The target is a PP2C family protein-serine/threonine phosphatase from Streptomyces.

Target sequence: MPLLNGTERLGVLRLTTQADDARTRENMELLASLIALIIVSKRQSSDSYARLMRTEPLNIAAEMQWHLMPPPTYADSRVAISAAMEPATHASGDAYDYATAGSVVHVSIFDAMGHDTAAGLTAALAMGTCRNTRRQGGSLLDIGEAVENALIKQYGRTRYVTGVLADLDTDTGVLSWVNRGHLPPVLIRDGRSSSQLSCKPAHPMGTALGLKATMCREQLEPGDRIVFYTDGITEARGNGDTELGVERFTDFLIRHHTDGLPVPETLRRLIHTLLHYHDGRLQDDATILICQWLGPADAPTADETDRT

Starting binder sequence: GIDKIVPLTREALRIMAGNPPDTNLSDDELKEIINRVADIDDADEGAAVVKQYLPKRRQTFLRSLYYFVKDKLQ

The predicted pose of the binder on its target:
């Protein structure tokens, strides 16, 4: 199968599969397109391409997901981002993304239906479409529609992805977001209080059920933490064989903050705790991303001096 | 009316769930869901009502059906 980026030919992908039905062929075509996106987005790493060529077909989806997602930690003077993802299987149906463009930080989280290779490919399509639309200047509303259209084109209306798409203006602290059938993010303030960032959601991307998306806005304060997460976090069994739930999950985060634990370590301990109660294997993919706004920058750059 | 919302709700269930038997609700059950959530504005409370009819479904599924029904009632 050819690897194409628009009119650019990147190479040829050879796949060996045990099945040759229409669904398997569609998945292999999608895989080739997503590998091309990885190559373009990661052009400084030739090892990524060589590794994909040697991987068994089921492992290609897992390799793609790990290469598409940004590093689990990022920090600059305005924002700190920490993520953790524990897949239930080799290929996760969850994905997260973040990127910076000037003073704006994009954050997104995706939860694709199912726990198989197809769910991993579905999540990767949503994330890749989100990146492409964002790089073309699309709004958060445009991104939601582009992902929906890409999923319908690939799967009809048989697969969907829930998600939250967000932009944080790090100069002002204004968070803008769109909810596509996902759990509301949690705002943690002063390391003591939590609230949900409620926004009337559109339906999951790929369902075409017609509910219009709403762009919501929230003014953050310096030090605020926005918590994005998937069902696998809150539906995991905690102590006493009951679901952890949003309240106990957020209490865990607040307590470790009060104890002075860094966020990346807090997330590692959360995942370790969940795995402990599940005998080392979760029943569902579990993903969490925390974005902390540190406040506006102190000094202008040369470009920010008044030249008008 | 409610008679028009029932078949739309059934189609939404089919799209979101595929064909599993646990989502094969009767028209009377769908009417009950629609009537019971009509005055509920809290999504978690609405999802709890839906859960009584679909106890095996995840919270995101339950909330999505609640929002679909609320949208059609407007």
């Amino acid at each position: 199968m050819p690897l194409l980026n628009g009119t650019e030919r990147l190479g040829v992908l050879r796949l060996t599969t045990q099945a040759d039905d229409a669904r398997t062929r569609e998945n292999m075509e999608l895989l080739a397109s997503l590998i091309a996106l990885i190559i373009v987005s990661k052009r400084q790493s030739s090892d990524s391409y060589a590794r994909l060529m040697r991987t068994e077909p089921l492992n290609i989806a897992a390799e793609m997901q790990w290469h598409l997602m940004p590093p689990p930690t990022y920090a600059d003077s305005r924002v700190a981002i920490s993520a953790a993802m524990e897949p239930a299987t080799h290929a996760s149906g969850d994905a997260y993304d973040y990127a910076t463009a000037g003073s704006v930080v994009h954050v997104s989280i995706f939860d694709a239906m199912g726990h198989d290779t197809a769910a991993g490919l579905t999540a990767a399509l949503a994330m890749g479409t989100c990146r492409n639309t964002r790089r073309q200047g699309g709004s958060l509303l445009d991104i939601g529609e582009a992902v929906e259209n890409a999923l319908i084109k690939q799967y009809g209306r048989t697969r969907y992805v829930t998600g939250v798409l967000a932009d944080l203006d790090t100069d002002t602290g204004v968070l803008s977001w769109v909810n596509r059938g996902h759990l509301p993010p949690v705002l943690i303030r002063d390391g003591r209080s939590s609230s949900q960032l409620s926004c009337k959601p559109a339906h999951p991307m790929g369902t075409a059920l017609g509910l219009k998306a709403t762009m919501c806005r929230e003014q953050l304060e310096p030090g605020d933490r926005i918590v994005f997460y998937t069902d696998g976090i809150t539906e995991a069994r905690g102590n006493g064989d009951t679901e952890l739930g949003v309240e106990r999950f957020t209490d865990f985060l607040i307590r470790h903050h009060t104890d002075g634990l860094p966020v990346p370590e807090t997330l590692r301990r959360l995942i370790h705790t969940l795995l402990h109660y599940h005998d080392g294997r979760l029943q569902d993919d579990a993903t969490i991303l925390i974005c902390q706004w540190l406040g506006p920058a102190d000094a202008p750059t040369a470009d920010e001096t008044d030249r008008t | 009316g409610i008679d028009k919302i029932v078949p739309l709700t059934r189609e939404a269930l089919r799209i979101m769930a595929g064909n599993p038997p646990d989502t094969n609700l009767s028209d009377d059950e769908l009417k009950e869901i629609i009537n019971r959530v009509a005055d509920i504005d809290d999504a978690d409370e609405g999802a709890a009502v839906v859960k009584q009819y679909l106890p095996k479904r995840r919270q995101t599924f339950l909330r999505s059906l609640y929002y679909f029904v609320k949208d059609k009632l407007q």

All structures and binding outcomes described here are computed predictions rather than measurements.

## Step 1: Positions 71 and 72

Should the binder's Asp71Thr + Lys72Phe variant bind worse than the starting design, our current lead?

Prediction: Yes, far worse. Binder Asp71 rests against target Leu211, while Lys72 has no stable partner. The variant cannot be placed reliably on the target, so its contacts offer no explanation.

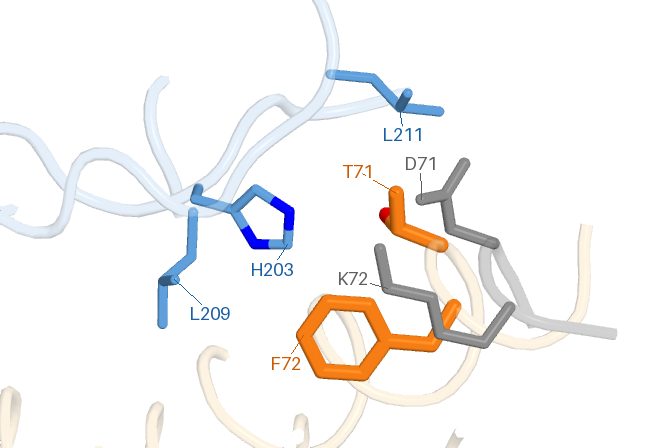
Asp71Thr + Lys72Phe, with old side chains gray, new ones orange, and target His203, Leu209 and Leu211 blue. Each close-up shows one of several predicted models, with close polar atoms joined by dashes; the discussion ignores those that don't recur across predictions.

## Step 2: Positions 44 and 60

Would Asp44Ser + Thr60Val tighten or loosen the grip on the target?

Prediction: Loosen it. Binder Thr60 hydrogen-bonds to target Asp231. Valine touches target Thr162 and Leu183 but has no hydroxyl for that bond, and binder Arg58 loses its salt bridge to target Glu235. These losses probably outweigh that of Asp44's glancing contact with target Gln196, though neither swap is isolated.

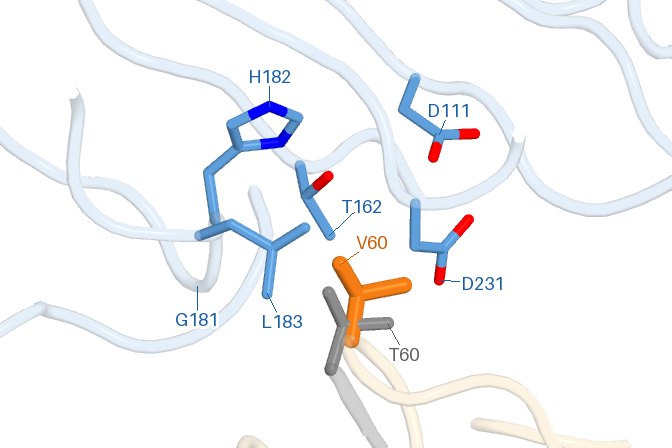
Thr60Val with target Thr162, Leu183 and Asp231.

## Step 3: Positions 60 and 63

How does Thr60Ser + Arg63Tyr look for binding?

Prediction: Poor; binding should deteriorate. Ser60 still hydrogen-bonds to target Asp231 but, lacking threonine's methyl group, no longer leans on target Leu183. Tyr63 meets that leucine and keeps arginine's contact with target Pro184. Binder Asp71 gains a salt bridge to target Lys200, while binder Phe68 leaves target Leu209. The gains apparently fail to offset the losses.

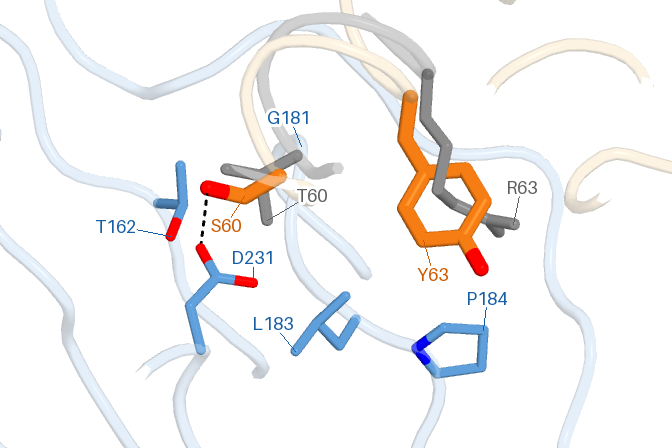
Thr60Ser + Arg63Tyr with target Leu183, Pro184 and Asp231.

## Step 4: Positions 15 and 60

Should Ile15Gln + Thr60Val bind worse than the current lead?

Prediction: Yes, much worse, and no dependable binding position emerges. Binder Ile15, in the first helix, lies against target Arg157 and Thr207. Valine again removes the hydroxyl that bonds to target Asp231. The steeper fall than in step 2 suggests that polar glutamine adds a cost of its own.

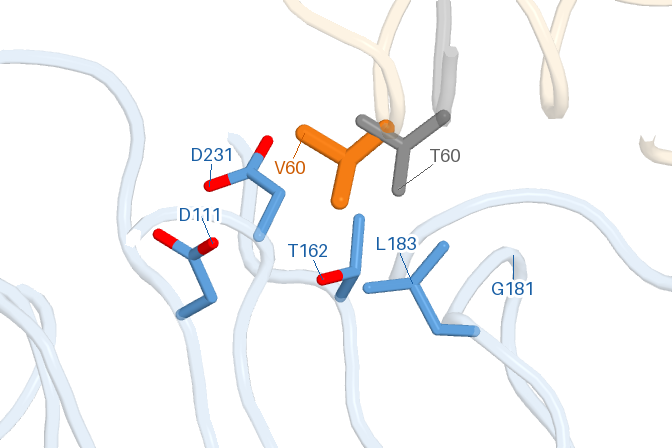
Thr60Val with target Gly181, Leu183 and Asp231.

## Step 5: Positions 58 and 67

Would Arg58Met + Tyr67Val strengthen or weaken the binder's hold?

Prediction: Weaken it greatly. Binder Arg58 forms salt bridges with target Asp231, Glu235 and Asp284, which neutral methionine cannot do. Valine also removes the ring that Tyr67 sets against target Pro201. Either loss could matter, and the modelled complex is too uncertain to separate them.

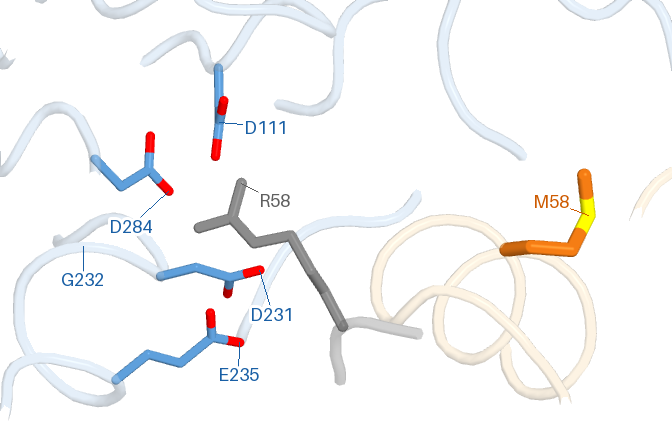
Arg58Met overlaid on the earlier design's pose, with target Asp231, Glu235 and Asp284.

## Step 6: Positions 12 and 60

What is the binding outlook for Ala12Ile + Thr60Tyr?

Prediction: Very poor; binding should fall sharply. Binder Ala12 sits against target Leu209, and Thr60 against target Leu183 and Asp231. Both replacements are bulkier, so crowding is plausible, although there is no trustworthy structure to confirm it.

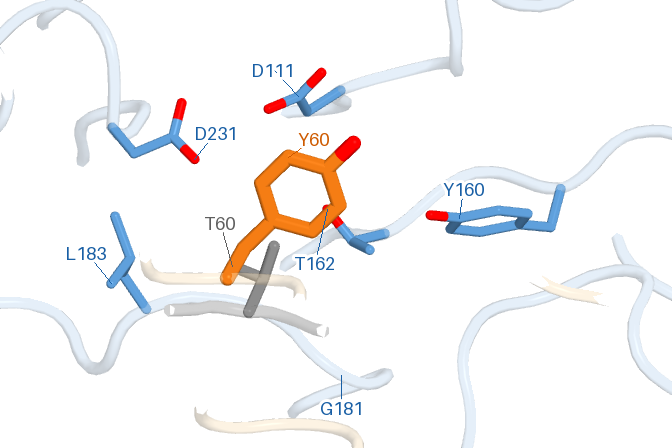
Thr60Tyr with target Tyr160, Leu183 and Asp231.

## Step 7: Position 59

Is Gln59Ser expected to bind worse than the current lead?

Prediction: Yes, worse. Binder Gln59 lies against target Leu183. The shorter serine gives up that contact and makes a backbone hydrogen bond to target Glu235, which in turn loses its salt bridge with binder Arg58. Glutamine may therefore both cover the leucine and help position its neighbour. The starting design remains the current lead.

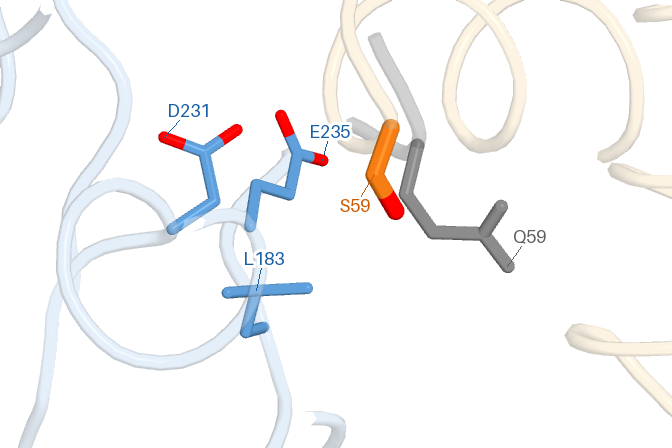
Gln59Ser with target Leu183, Asp231 and Glu235.

## Step 8: Positions 56 and 68

Would Lys56Asn + Phe68His tighten or loosen the grip?

Prediction: Tighten it. Binder Phe68 touches target His203 and Leu209. Histidine's polar ring stays against His203 and adds a hydrogen bond to it. Binder position 56, in a loop, has no lasting target contact before or after. It is tempting to credit the new bond, but an indirect effect of Asn56 is also possible. Both swaps are carried forward.

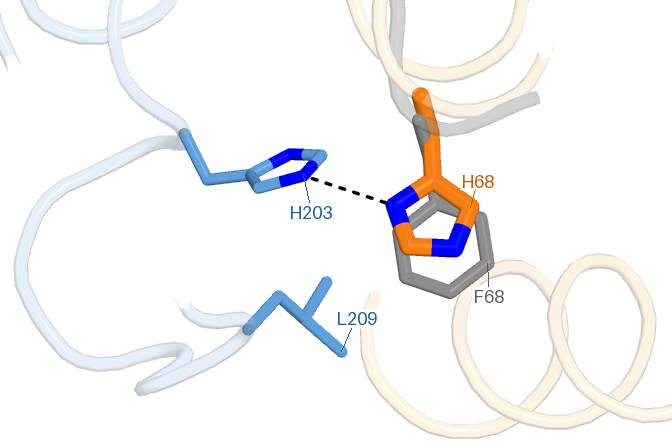
Phe68His with target His203 and Leu209.

## Step 9: Position 67

How does Tyr67Ile look for binding?

Prediction: Unfavorable; binding should weaken. Binder Tyr67 rests on target Pro201, and isoleucine keeps that contact while also reaching target His203. The contacts alone do not explain the decline. A flat aromatic ring may simply fit against proline better than a branched side chain does.

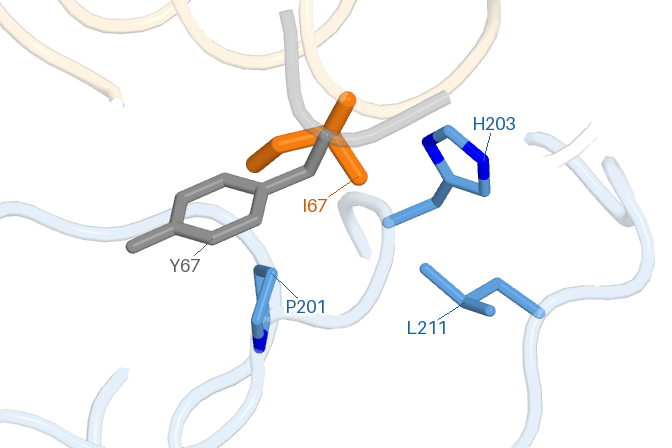
Tyr67Ile with target Pro201, His203 and Leu211.

## Step 10: Positions 15 and 44

Should Ile15Lys + Asp44Asn bind less well than the current lead?

Prediction: Yes, far less well, with no credible arrangement on the target. Binder Ile15 now nestles against target Arg157, Thr207 and Leu209, whereas Asp44 only grazes target Gln196. Lysine is the likelier cause, since it would bring positive charge near an arginine and a nonpolar leucine, but it is not tested alone.

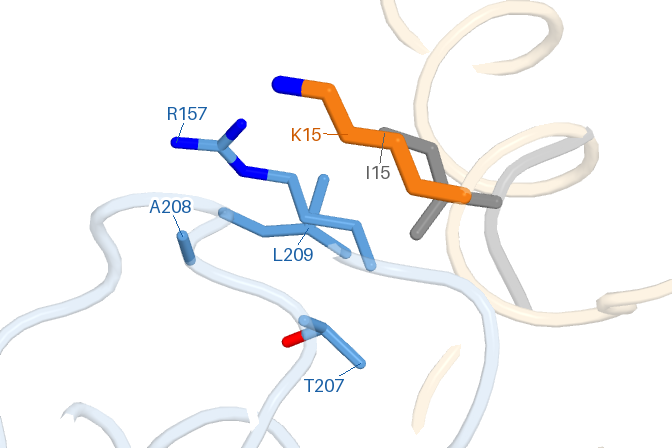
Ile15Lys with target Arg157, Thr207 and Leu209.

## Step 11: Positions 58 and 59

Would Arg58Leu + Gln59Leu make the hold firmer or looser?

Prediction: Much looser. In the current lead, Arg58 pairs with target Asp111, Asp231, Glu235 and Asp284, while Gln59 meets target Leu183 and Glu235. The variant's placement is unreliable. As in step 5, removing the positive charge that faces this acidic cluster is a likely contributor.

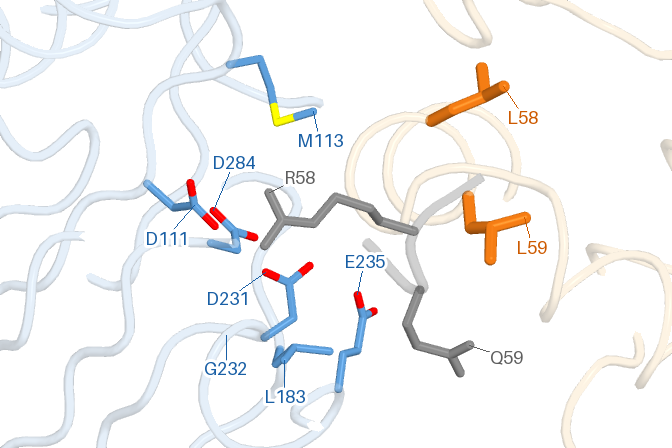
Arg58Leu + Gln59Leu overlaid on the earlier design's pose, with target Asp111, Leu183, Asp231, Glu235 and Asp284.

## Step 12: Positions 16 and 64

What are the binding prospects for Met16Leu + Ser64Asn?

Prediction: Promising; binding should improve. Leu16 keeps methionine's backbone hydrogen bond to target Tyr160 and trades contact with target Leu209 for packing against Tyr160 and Pro204. Binder Ser64 only brushes the target, whereas the longer asparagine settles against target Gly181 and Pro204 and hydrogen-bonds to the glycine's backbone. Binder Glu11 also gains a salt bridge to target Arg157. Either swap could supply the benefit, and both join the current lead.

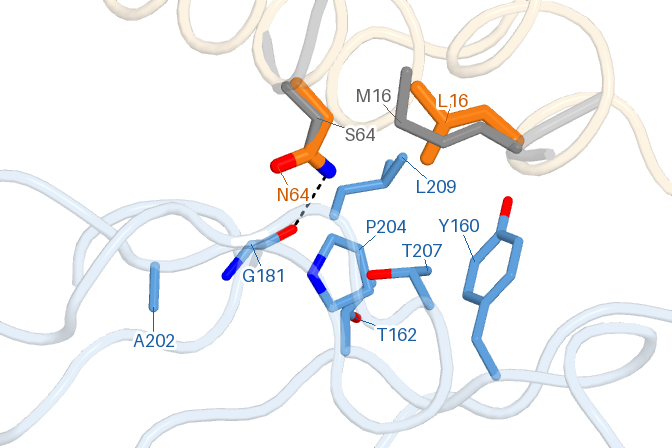
Met16Leu + Ser64Asn with target Tyr160, Gly181, Pro204 and Leu209.

## Step 13: Position 68

Should His68Phe bind worse than the current lead?

Prediction: No, it should bind better. Phenylalanine gives up the hydrogen bond to target His203 but lies against target Leu209 and Leu211, which suit a nonpolar ring. Binder Leu16 now reaches Leu209 too. Perhaps Asn56 drives the gain in step 8, or perhaps the swaps in step 12 change which ring fits here. Phe68 is carried forward.

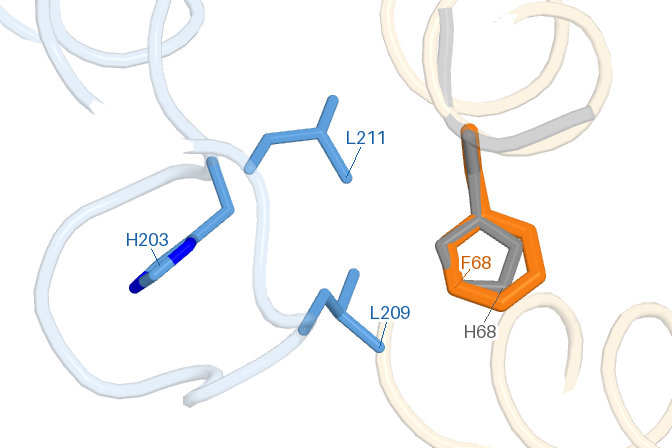
His68Phe with target His203, Leu209 and Leu211.

## Step 14: Positions 15 and 18

Would Ile15Trp + Gly18Met tighten or loosen the grip?

Prediction: Loosen it severely. Tryptophan exchanges Ile15's contact with target Thr207 for one with target Arg157. Binder Gly18 just skims target Met113, while methionine presses against it and the target's Thr158 and Arg159. These contacts do not account for so large a drop. Tryptophan's bulk, or the loss of a flexible loop glycine, may strain the fit.

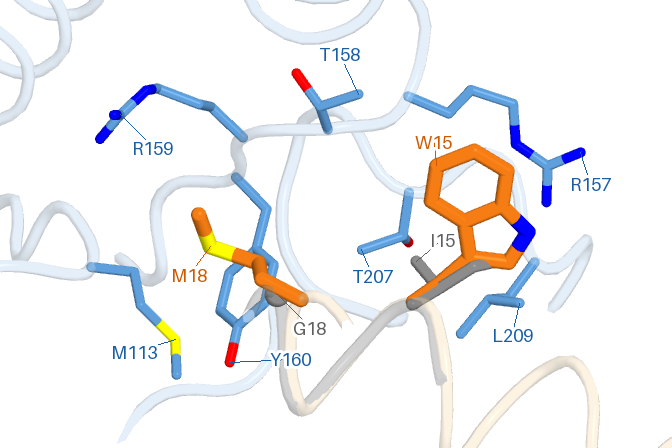
Ile15Trp + Gly18Met with target Met113, Arg157, Thr158, Arg159 and Thr207.

## Step 15: Positions 44 and 67

How does Asp44Gln + Tyr67Trp look for binding?

Prediction: Unremarkable, with binding about unchanged. Trp67 preserves tyrosine's contact with target Pro201 and adds target Lys200, while Gln44 drops the faint contact with target Gln196. Together with step 9, this suggests that an aromatic ring suits binder position 67. Neither swap is kept.

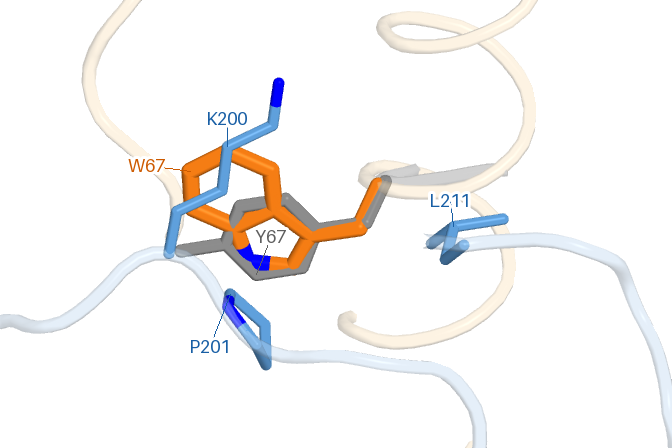
Tyr67Trp with target Lys200, Pro201 and Leu211.

## What this target wants from a binder

The best design is the lead from step 13, which differs from the start by Met16Leu + Lys56Asn + Ser64Asn and is predicted to bind far better.

Final binder sequence: GIDKIVPLTREALRILAGNPPDTNLSDDELKEIINRVADIDDADEGAAVVKQYLPNRRQTFLRNLYYFVKDKLQ

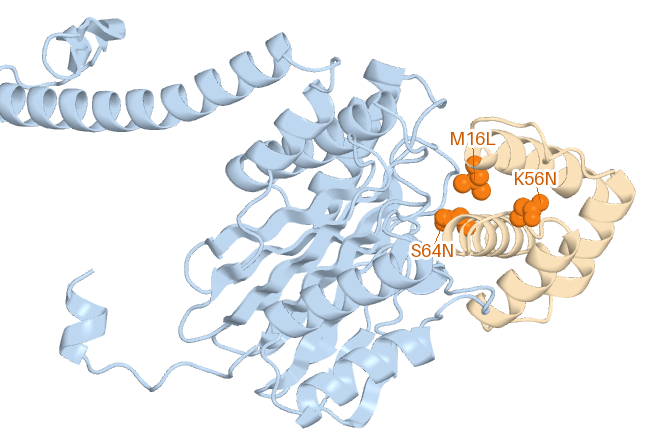
The final complex, with the target pale blue, the binder pale orange, and side chains that differ from the start as orange spheres.

The predictions favor a positively charged arginine at binder position 58, facing target Asp231, Glu235 and Asp284. Next to it they favor Gln59 against target Leu183, and Thr60, which combines packing on that leucine with a hydroxyl for Asp231. Further along the binder's fourth helix, they favor Asn64 bonding to the backbone of target Gly181, an aromatic ring at 67 over target Pro201 and, in the final setting, nonpolar Phe68 against target Leu209 and Leu211. Binder Arg63 and Asp71 complete this face, touching target Pro184 and Leu211 respectively.

On the binder's first helix, the favored side chains are nonpolar and of modest size: Ala12 against target Leu209, Ile15 against target Thr207, and Leu16 among target Tyr160, Pro204 and Leu209.

The predictions argue against shortening binder Gln59 to serine or replacing the ring at 67 with isoleucine. They also disfavor designs that neutralize position 58, replace Thr60, put a polar, charged or very large residue at 15, or add bulk at 12 or 18, although these warnings rest on paired swaps and are less certain for any single position.